Side-chain substitutions in a minibinder for human SETD9

The target is human SET domain-containing protein 9 (SETD9). The site considered here is formed by helices and nearby loops, and it presents a mixture of aromatic, aliphatic and polar side chains.

Target sequence: MPGRLLRGLWQRWRRYKYRFVPWIALNLSHNPRTLRYVPEESKDKVISDEDVLGTLLKVFQALFLNDFNKQSEILSMLPESVKSKYQDLLAVEHQGVKLLENRHQQQSTFKPEEILYKTLGFSVAQATSSLISAGKGVFVTKGLVPKGAVVSMYPGTVYQKYEPIFFQSIGNPFIFRCLDGVLIDGNDKGISKVVYRSCNGRDRLGPLKMSDSTWLTSEIHNPLAVGQYVNNCSNDRAANVCYQEFDVPAVFPIELKQYLPNIAYSYDKQSPLRCVVLVALRDINQGEELFSNYYTIVS

The binder is an 85-residue miniprotein whose starting version cannot be placed on the target with confidence.

Starting binder sequence: KVRITIEGSNVDKKAILKIRQIFDRAIQIAKSLGGEVVMELRISGLTFTVKITVEGLSEEDAERFAEQIRKIAEQLGVKVEVTIE

Backbone model:
């Protein structure tokens, strides 16, 4: 029995060593803010997984319906079980096309941030941080964020414990570490950007995307996908959001996966896709900047 | 189509930083030429393989890109395989 435990620990170490020892040391010595994580005592969740899922489905459904004309073409390529959910809307859309002389003049859609406001009663966006040297931050631009609301999502490529994050992690301040050692690379530039796009292209089902890549651009389609720019709290700025981990359930609607700002690095797909949401710790007023309670490793 | 392949095993910290420089430069140059970049990273045992593929370049731009990358790799002392397809 002891030999089996020692062998298991040794195999576990061999799987971790290419990920942890040289790259963490390299990052810690050059950039004290290279690894974001939450403390172990924060594993208690502010809201249930069901509430997170319900919020994401509500927002993603509203985004999908806002652009339904483009989505109806994608739906024609999906199984009947998916299309039947939208059968009445597809019938009205086809009937409207036959009755209208110029279909394209009626493609008025709201901006994603307006859909967010109409759906949740608030809107968030990136802007220059109120902290002098922090660069970008995230602000409540409209409405009031109630305590316990999902305010944002942490975008990026998701790495399981044994997956290679060698070159991506060097000097990268946007690596988020989950409690169980899963990493999310939220960097929207360089190698990180290329890797995310490569994974998104790998998983695409024809024109249907299995993740959102627009968070890497200036025109984001999921307005929640700005969480990598939420700054750390300080002595002068108390935290008003916390991170909460969420595994995407197998029943997640395939047509809504295009709004998930996360994609697994491995094509193996044996583990559920990890997401991280930001949850309001209190009511947050219009104009306030978001600040999180994460730790940064300091050298 | 231009493909850059680097394989390595038991490499030290300095070598890894040099390899990263090559890929950062390759991505920047490809972007400036309007190329699309695809990247794969694999680990097998104690070895790793990095492949960068750049698509959408003219034959002239692909040759210029490949020569620039070979030059940078030589200056850094890193062995790379650069092919044009």

All structures and binding outcomes here are computational estimates, and none has been measured. Each variant is made from, and compared with, the baseline, meaning the best design up to that point. Substitutions always refer to the binder.

1. Asp24Ile in helix 1 and Leu41Tyr in strand 2 together leave predicted binding about the same. One exchanges a negative charge for a branched hydrocarbon, and the other introduces an aromatic ring bearing a hydroxyl. Neither this variant nor the starting design has a reliable position on the target, so their contacts cannot be compared. The starting design remains the baseline.

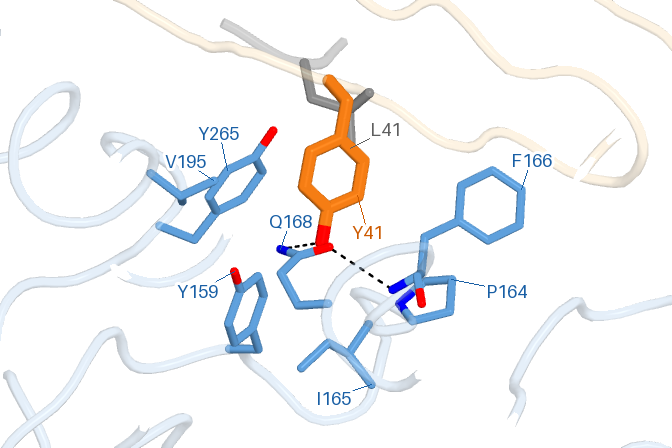
Leu41Tyr is shown with the old side chain in gray, the new one in orange and target residues, including Pro164, Phe166, Gln168 and Tyr265, in blue. Only one of the repeated predictions is pictured each time, with dashes for its possible hydrogen bonds; the description keeps to bonds found in a majority of the models.

2. Lys13Leu and Lys31Glu, both in helix 1, give a predicted gain. The binder now adopts a defined position, in which Leu13 grazes target Ala25 and Glu31 lies just within reach of target Lys193 and Arg197. Leucine plausibly suits a nonpolar neighbor, while glutamate may turn repulsion from two basic residues into attraction. The contacts are light, however, and neither substitution can be credited separately. Both enter the baseline.

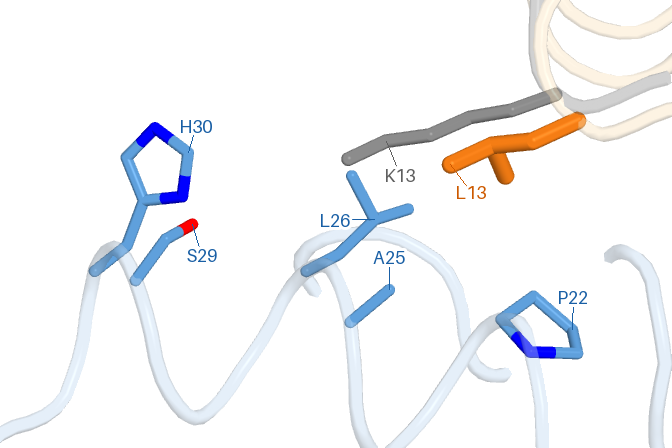
Lys13Leu is shown beside target Pro22, Ala25, Leu26, Ser29 and His30.

3. Combining Leu13Asp with Glu31Lys makes a far poorer predicted binder. Aspartate puts a charge where leucine brushed target Ala25, and lysine restores a positive charge at the position that faced target Lys193 and Arg197. Either could be unfavorable, but the modelled complex is too uncertain to show new contacts. The baseline keeps Leu13 and Glu31.

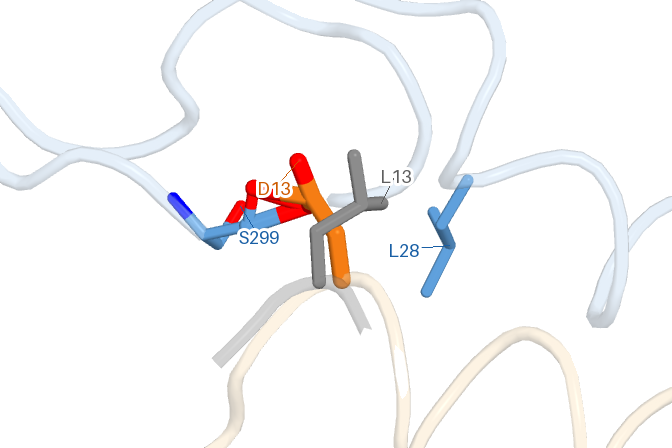
Leu13Asp is shown with target Leu28 and Ser299, with the previous binder superimposed on the variant's position.

4. Glu31Lys paired with Val37Thr brings a large predicted loss. In the baseline, Val37 on strand 2 rests against target Val194; in the variant, the binder has no dependable placement. Threonine has nearly the shape of valine but replaces a methyl with a hydroxyl, which may suit this hydrophobic contact poorly. Its effect cannot be separated from the charge reversal, and neither substitution is kept.

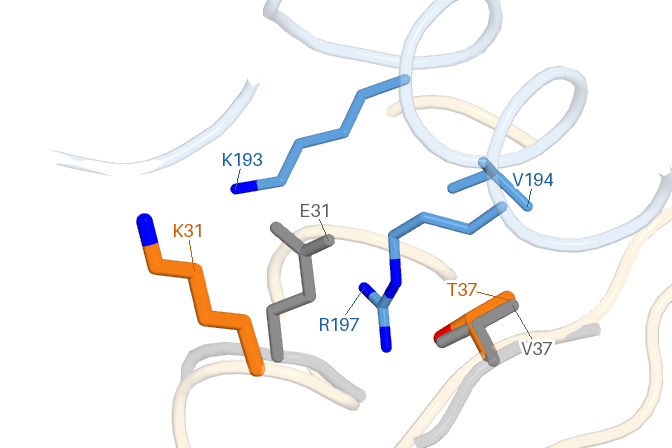
Val37Thr and Glu31Lys appear with target Lys193, Val194 and Arg197.

5. The variant carrying Glu31Lys and Leu41Val is far inferior by the score. Baseline Leu41 touches target Phe167 and forms a backbone hydrogen bond to target Tyr265. The shorter valine might not reach as far into the site, although the variant's orientation is too doubtful to confirm this, and Lys31 could account for the loss. The baseline stands.

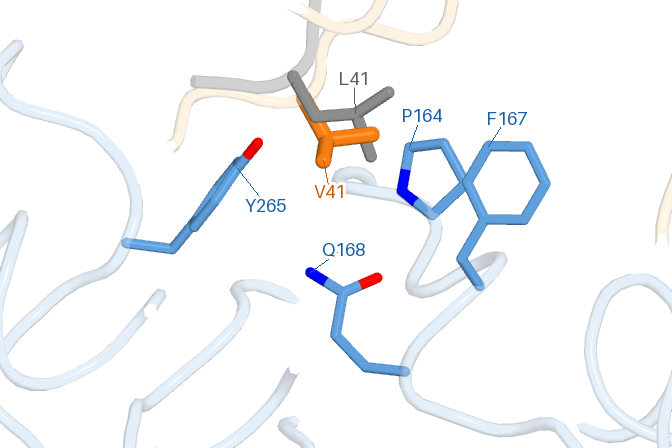
Leu41Val is drawn among target Pro164, Phe167, Gln168 and Tyr265.

6. With Ile16Ser and Glu31Lys, the predicted loss is again large. Ile16 in helix 1 lies against target Phe166 and Phe167, rings that a small polar serine would cover poorly. Once more no credible complex emerges, and the baseline is retained. Variants 3 to 6 all share Glu31Lys, which suggests that the charge here matters despite its slight contact, though each also carries a second substitution that could be harmful.

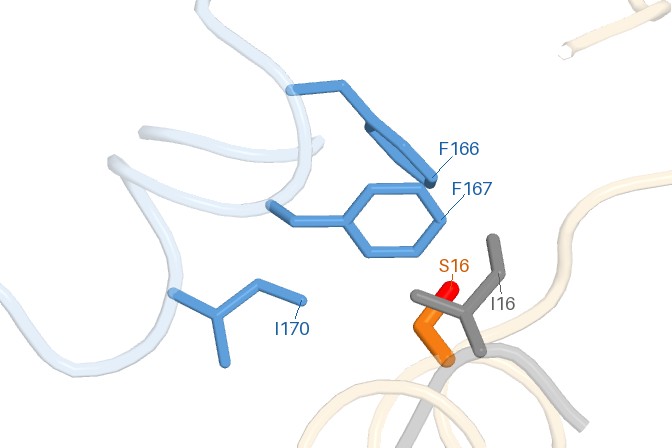
Ile16Ser is shown next to target Phe166, Phe167 and Ile170.

7. Leu13Met alone makes essentially no difference to predicted binding. Where leucine only skimmed target Ala25, the longer, flexible methionine lies against target Tyr18, Pro22 and Leu26. Binder Asn10 also gains hydrogen bonds to target Tyr16 and Arg19, while binder Leu41 loses contact with target Phe167. These changes may offset one another; added contacts do not necessarily improve a design. Leu13 stays.

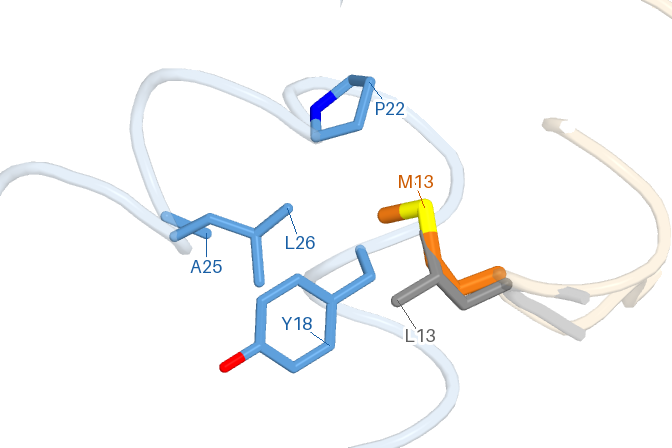
Leu13Met appears with target Tyr18, Pro22, Ala25 and Leu26.

8. Phe23Ile, in helix 1, produces a large predicted gain. Both side chains contact target Phe167 and Ile191, so the identity of the partners does not explain the result. One reasonable inference is that the compact isoleucine fits against them more comfortably than a broad, rigid ring. Because the substitution is made alone, the gain can be assigned to it, and Ile23 joins the baseline.

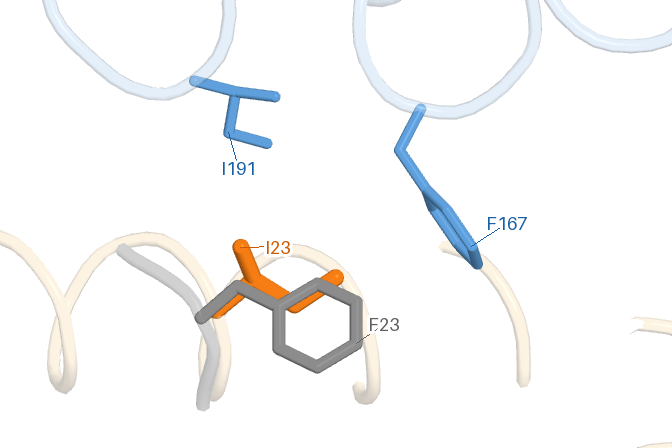
Phe23Ile is drawn with target Phe167 and Ile191.

9. Two substitutions in strand 2, Val37Ile and Met39Val, yield a poorer predicted binder. Position 37 still contacts target Val194. Position 39 keeps its backbone hydrogen bond to target Ser198, but valine meets target Val194 where methionine reached Ile191. Elsewhere, the binder gains contacts with target Trp23 and Gln168, while its Leu17 and Leu41 separate from target Leu26 and Phe167, respectively. The shorter reach at position 39 may contribute, but it is not isolated. The baseline is unchanged.

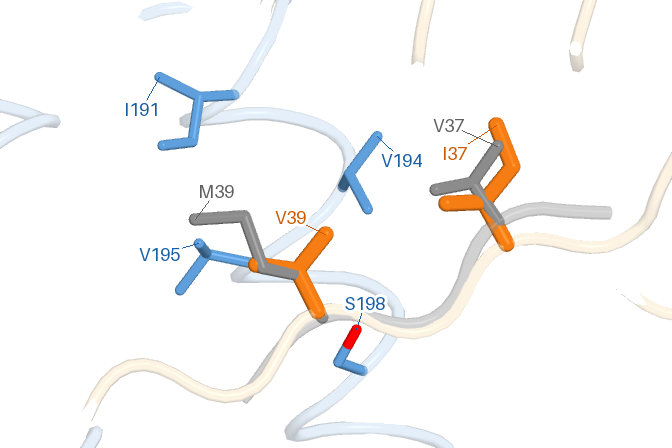
Met39Val and Val37Ile are shown with target Ile191, Val194, Val195 and Ser198.

10. Ile23Trp with Ile27Val, both in helix 1, is far inferior by the score. In the baseline, Ile23 contacts target Phe167 and Ile191, and Ile27 contacts target Ile191 and Val194. The variant can no longer be positioned reliably. Crowding by tryptophan would agree with the earlier preference for isoleucine over phenylalanine, although trimming position 27 may also loosen the packing. Both isoleucines are retained.

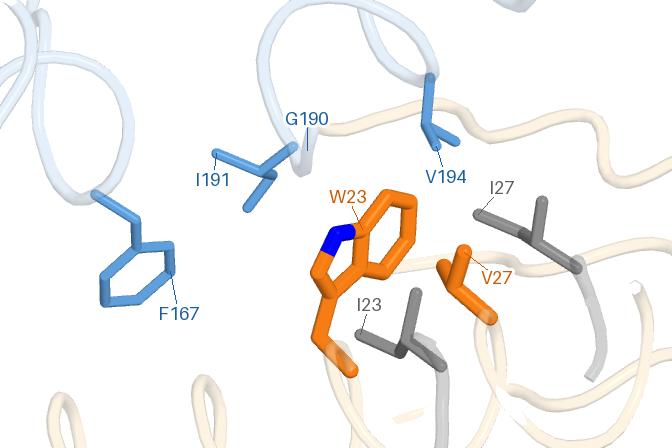
Ile23Trp and Ile27Val appear beside target Phe167, Gly190, Ile191 and Val194.

11. Met39Ile and Ile43Tyr, both in strand 2, make a better predicted binder. Ile39 preserves methionine's contact with target Ile191 and the backbone hydrogen bond to target Ser198, and it adds target Val194 and Val195. Tyr43 lies against target Pro164 and Phe166, as isoleucine did, but also forms a hydrogen bond to the backbone of target Phe167. Between them, binder Leu41 moves from target Phe167 to Gln168. Fuller hydrophobic packing, the new hydrogen bond or both may explain the gain, and the pair is carried forward.

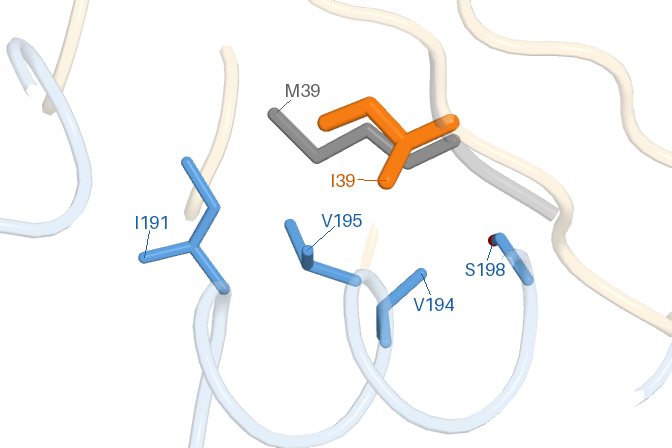
Met39Ile is shown among target Ile191, Val194, Val195 and Ser198.

12. Leu41Phe is about level with the baseline by the score. The ring keeps leucine's contact with target Gln168 and extends to target Phe167 and Ile191, but the backbone hydrogen bond to target Tyr265 disappears. Binder Gly45 gains a backbone hydrogen bond to target Tyr18, while binder Arg20 loses its packing against target Ile170. The position appears to accommodate a larger hydrophobic group without net benefit, and Leu41 remains.

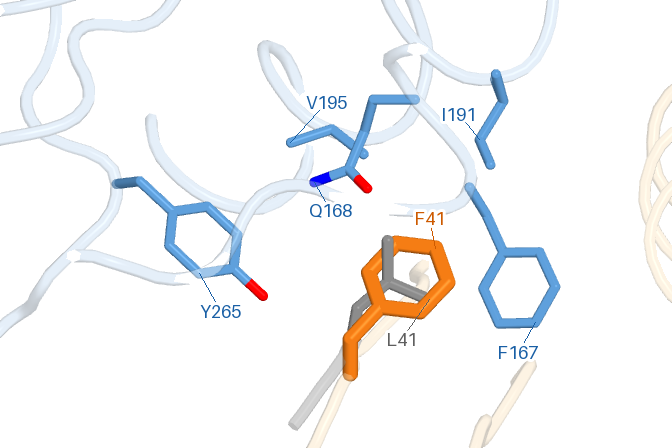
Leu41Phe is drawn with target Phe167, Gln168, Ile191, Val195 and Tyr265.

13. Arg20Leu, in helix 1, results in a predicted loss. Arginine lies along target Phe167 and Ile170 and forms hydrogen bonds to the backbone of both. Leucine preserves the packing, but its side chain cannot donate a hydrogen bond. Binder Ile16, Leu17 and Ile27 also lose contact with target Phe166, Leu26 and Ile191, respectively, although new contacts form with target Arg19 and Trp23. The arginine's polar bonds probably help to seat the helix, and it stays in the baseline.

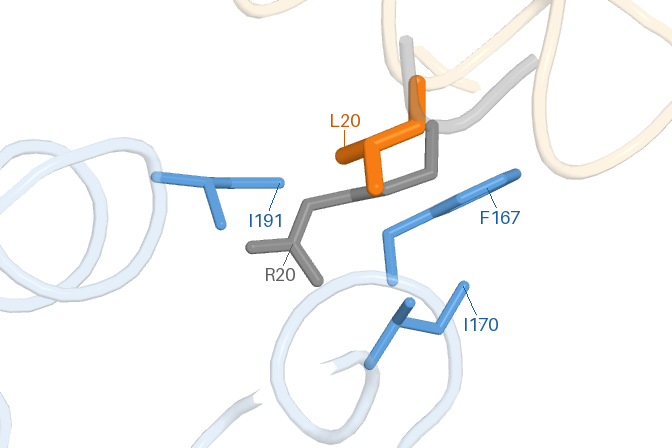
Arg20Leu appears next to target Phe167, Ile170 and Ile191.

14. Ile39Leu in strand 2 and Val50Tyr in strand 3 cause a large predicted loss. Leu39 retains target Val194 and the backbone bond to Ser198 but gives up target Ile191 and Val195. Tyr50 touches target Phe167, as valine did, and also reaches Ile191. The whole binder shifts, gaining contacts with target Trp10, Trp13 and Phe20, while its Leu17, Arg20 and Ile23 lose packing against target Leu26, Ile170 and Phe167, respectively. The bulk of tyrosine or the altered branching at position 39 may displace it. Neither substitution is adopted.

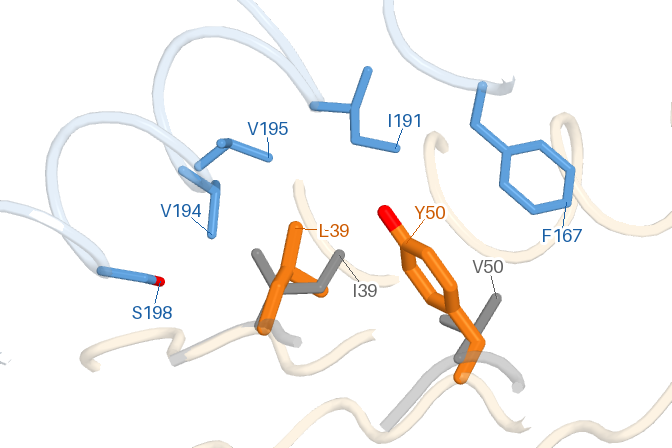
Ile39Leu and Val50Tyr are shown with target Phe167, Ile191, Val194, Val195 and Ser198.

The best design overall is variant 11, a far better predicted binder than the start, with a confidently modelled interface. It carries Lys13Leu, Phe23Ile, Lys31Glu, Met39Ile and Ile43Tyr.

Final binder sequence: KVRITIEGSNVDLKAILKIRQIIDRAIQIAESLGGEVVIELRYSGLTFTVKITVEGLSEEDAERFAEQIRKIAEQLGVKVEVTIE

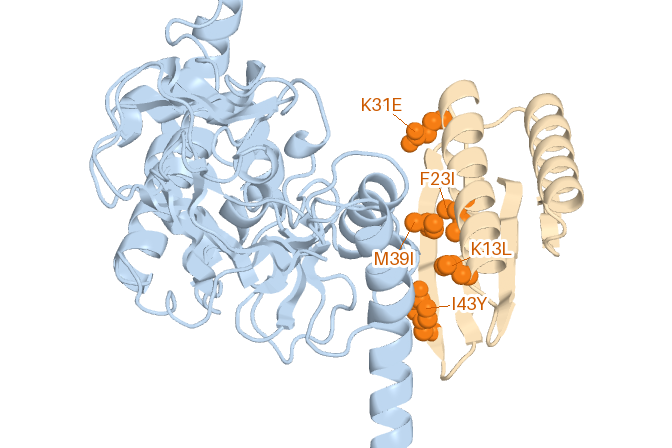
The final complex is shown with the target in pale blue, the binder in pale orange and the side chains that differ from the start as orange spheres.

The predictions favor a binder that covers two neighboring hydrophobic patches of SETD9. Target Phe167 is surrounded by binder Ile16, Ile19, Ile23, Phe48 and Val50, while the patch of target Ile191, Val194 and Val195 receives the branched aliphatic side chains of binder Ile23, Ile27, Val37 and Ile39. Isoleucine at position 23 has the clearest individual support. Binder Leu13 and Leu17 extend the interface to target Leu26, and there is some latitude for methionine at position 13 or phenylalanine at 41.

The favored polar groups are arginine at binder position 20, which bonds to the target backbone, and, on evidence from paired substitutions only, tyrosine at 43 and glutamate at 31. Backbone hydrogen bonds from positions 39 and 41 further tie strand 2 to the target. The predictions argue against a large ring at 23 or leucine in place of Arg20. Less certainly, since these changes are never made alone, they also disfavor lysine at 31, small polar residues at 13, 16 and 37, valine or leucine at 39, and a bulky ring at 50.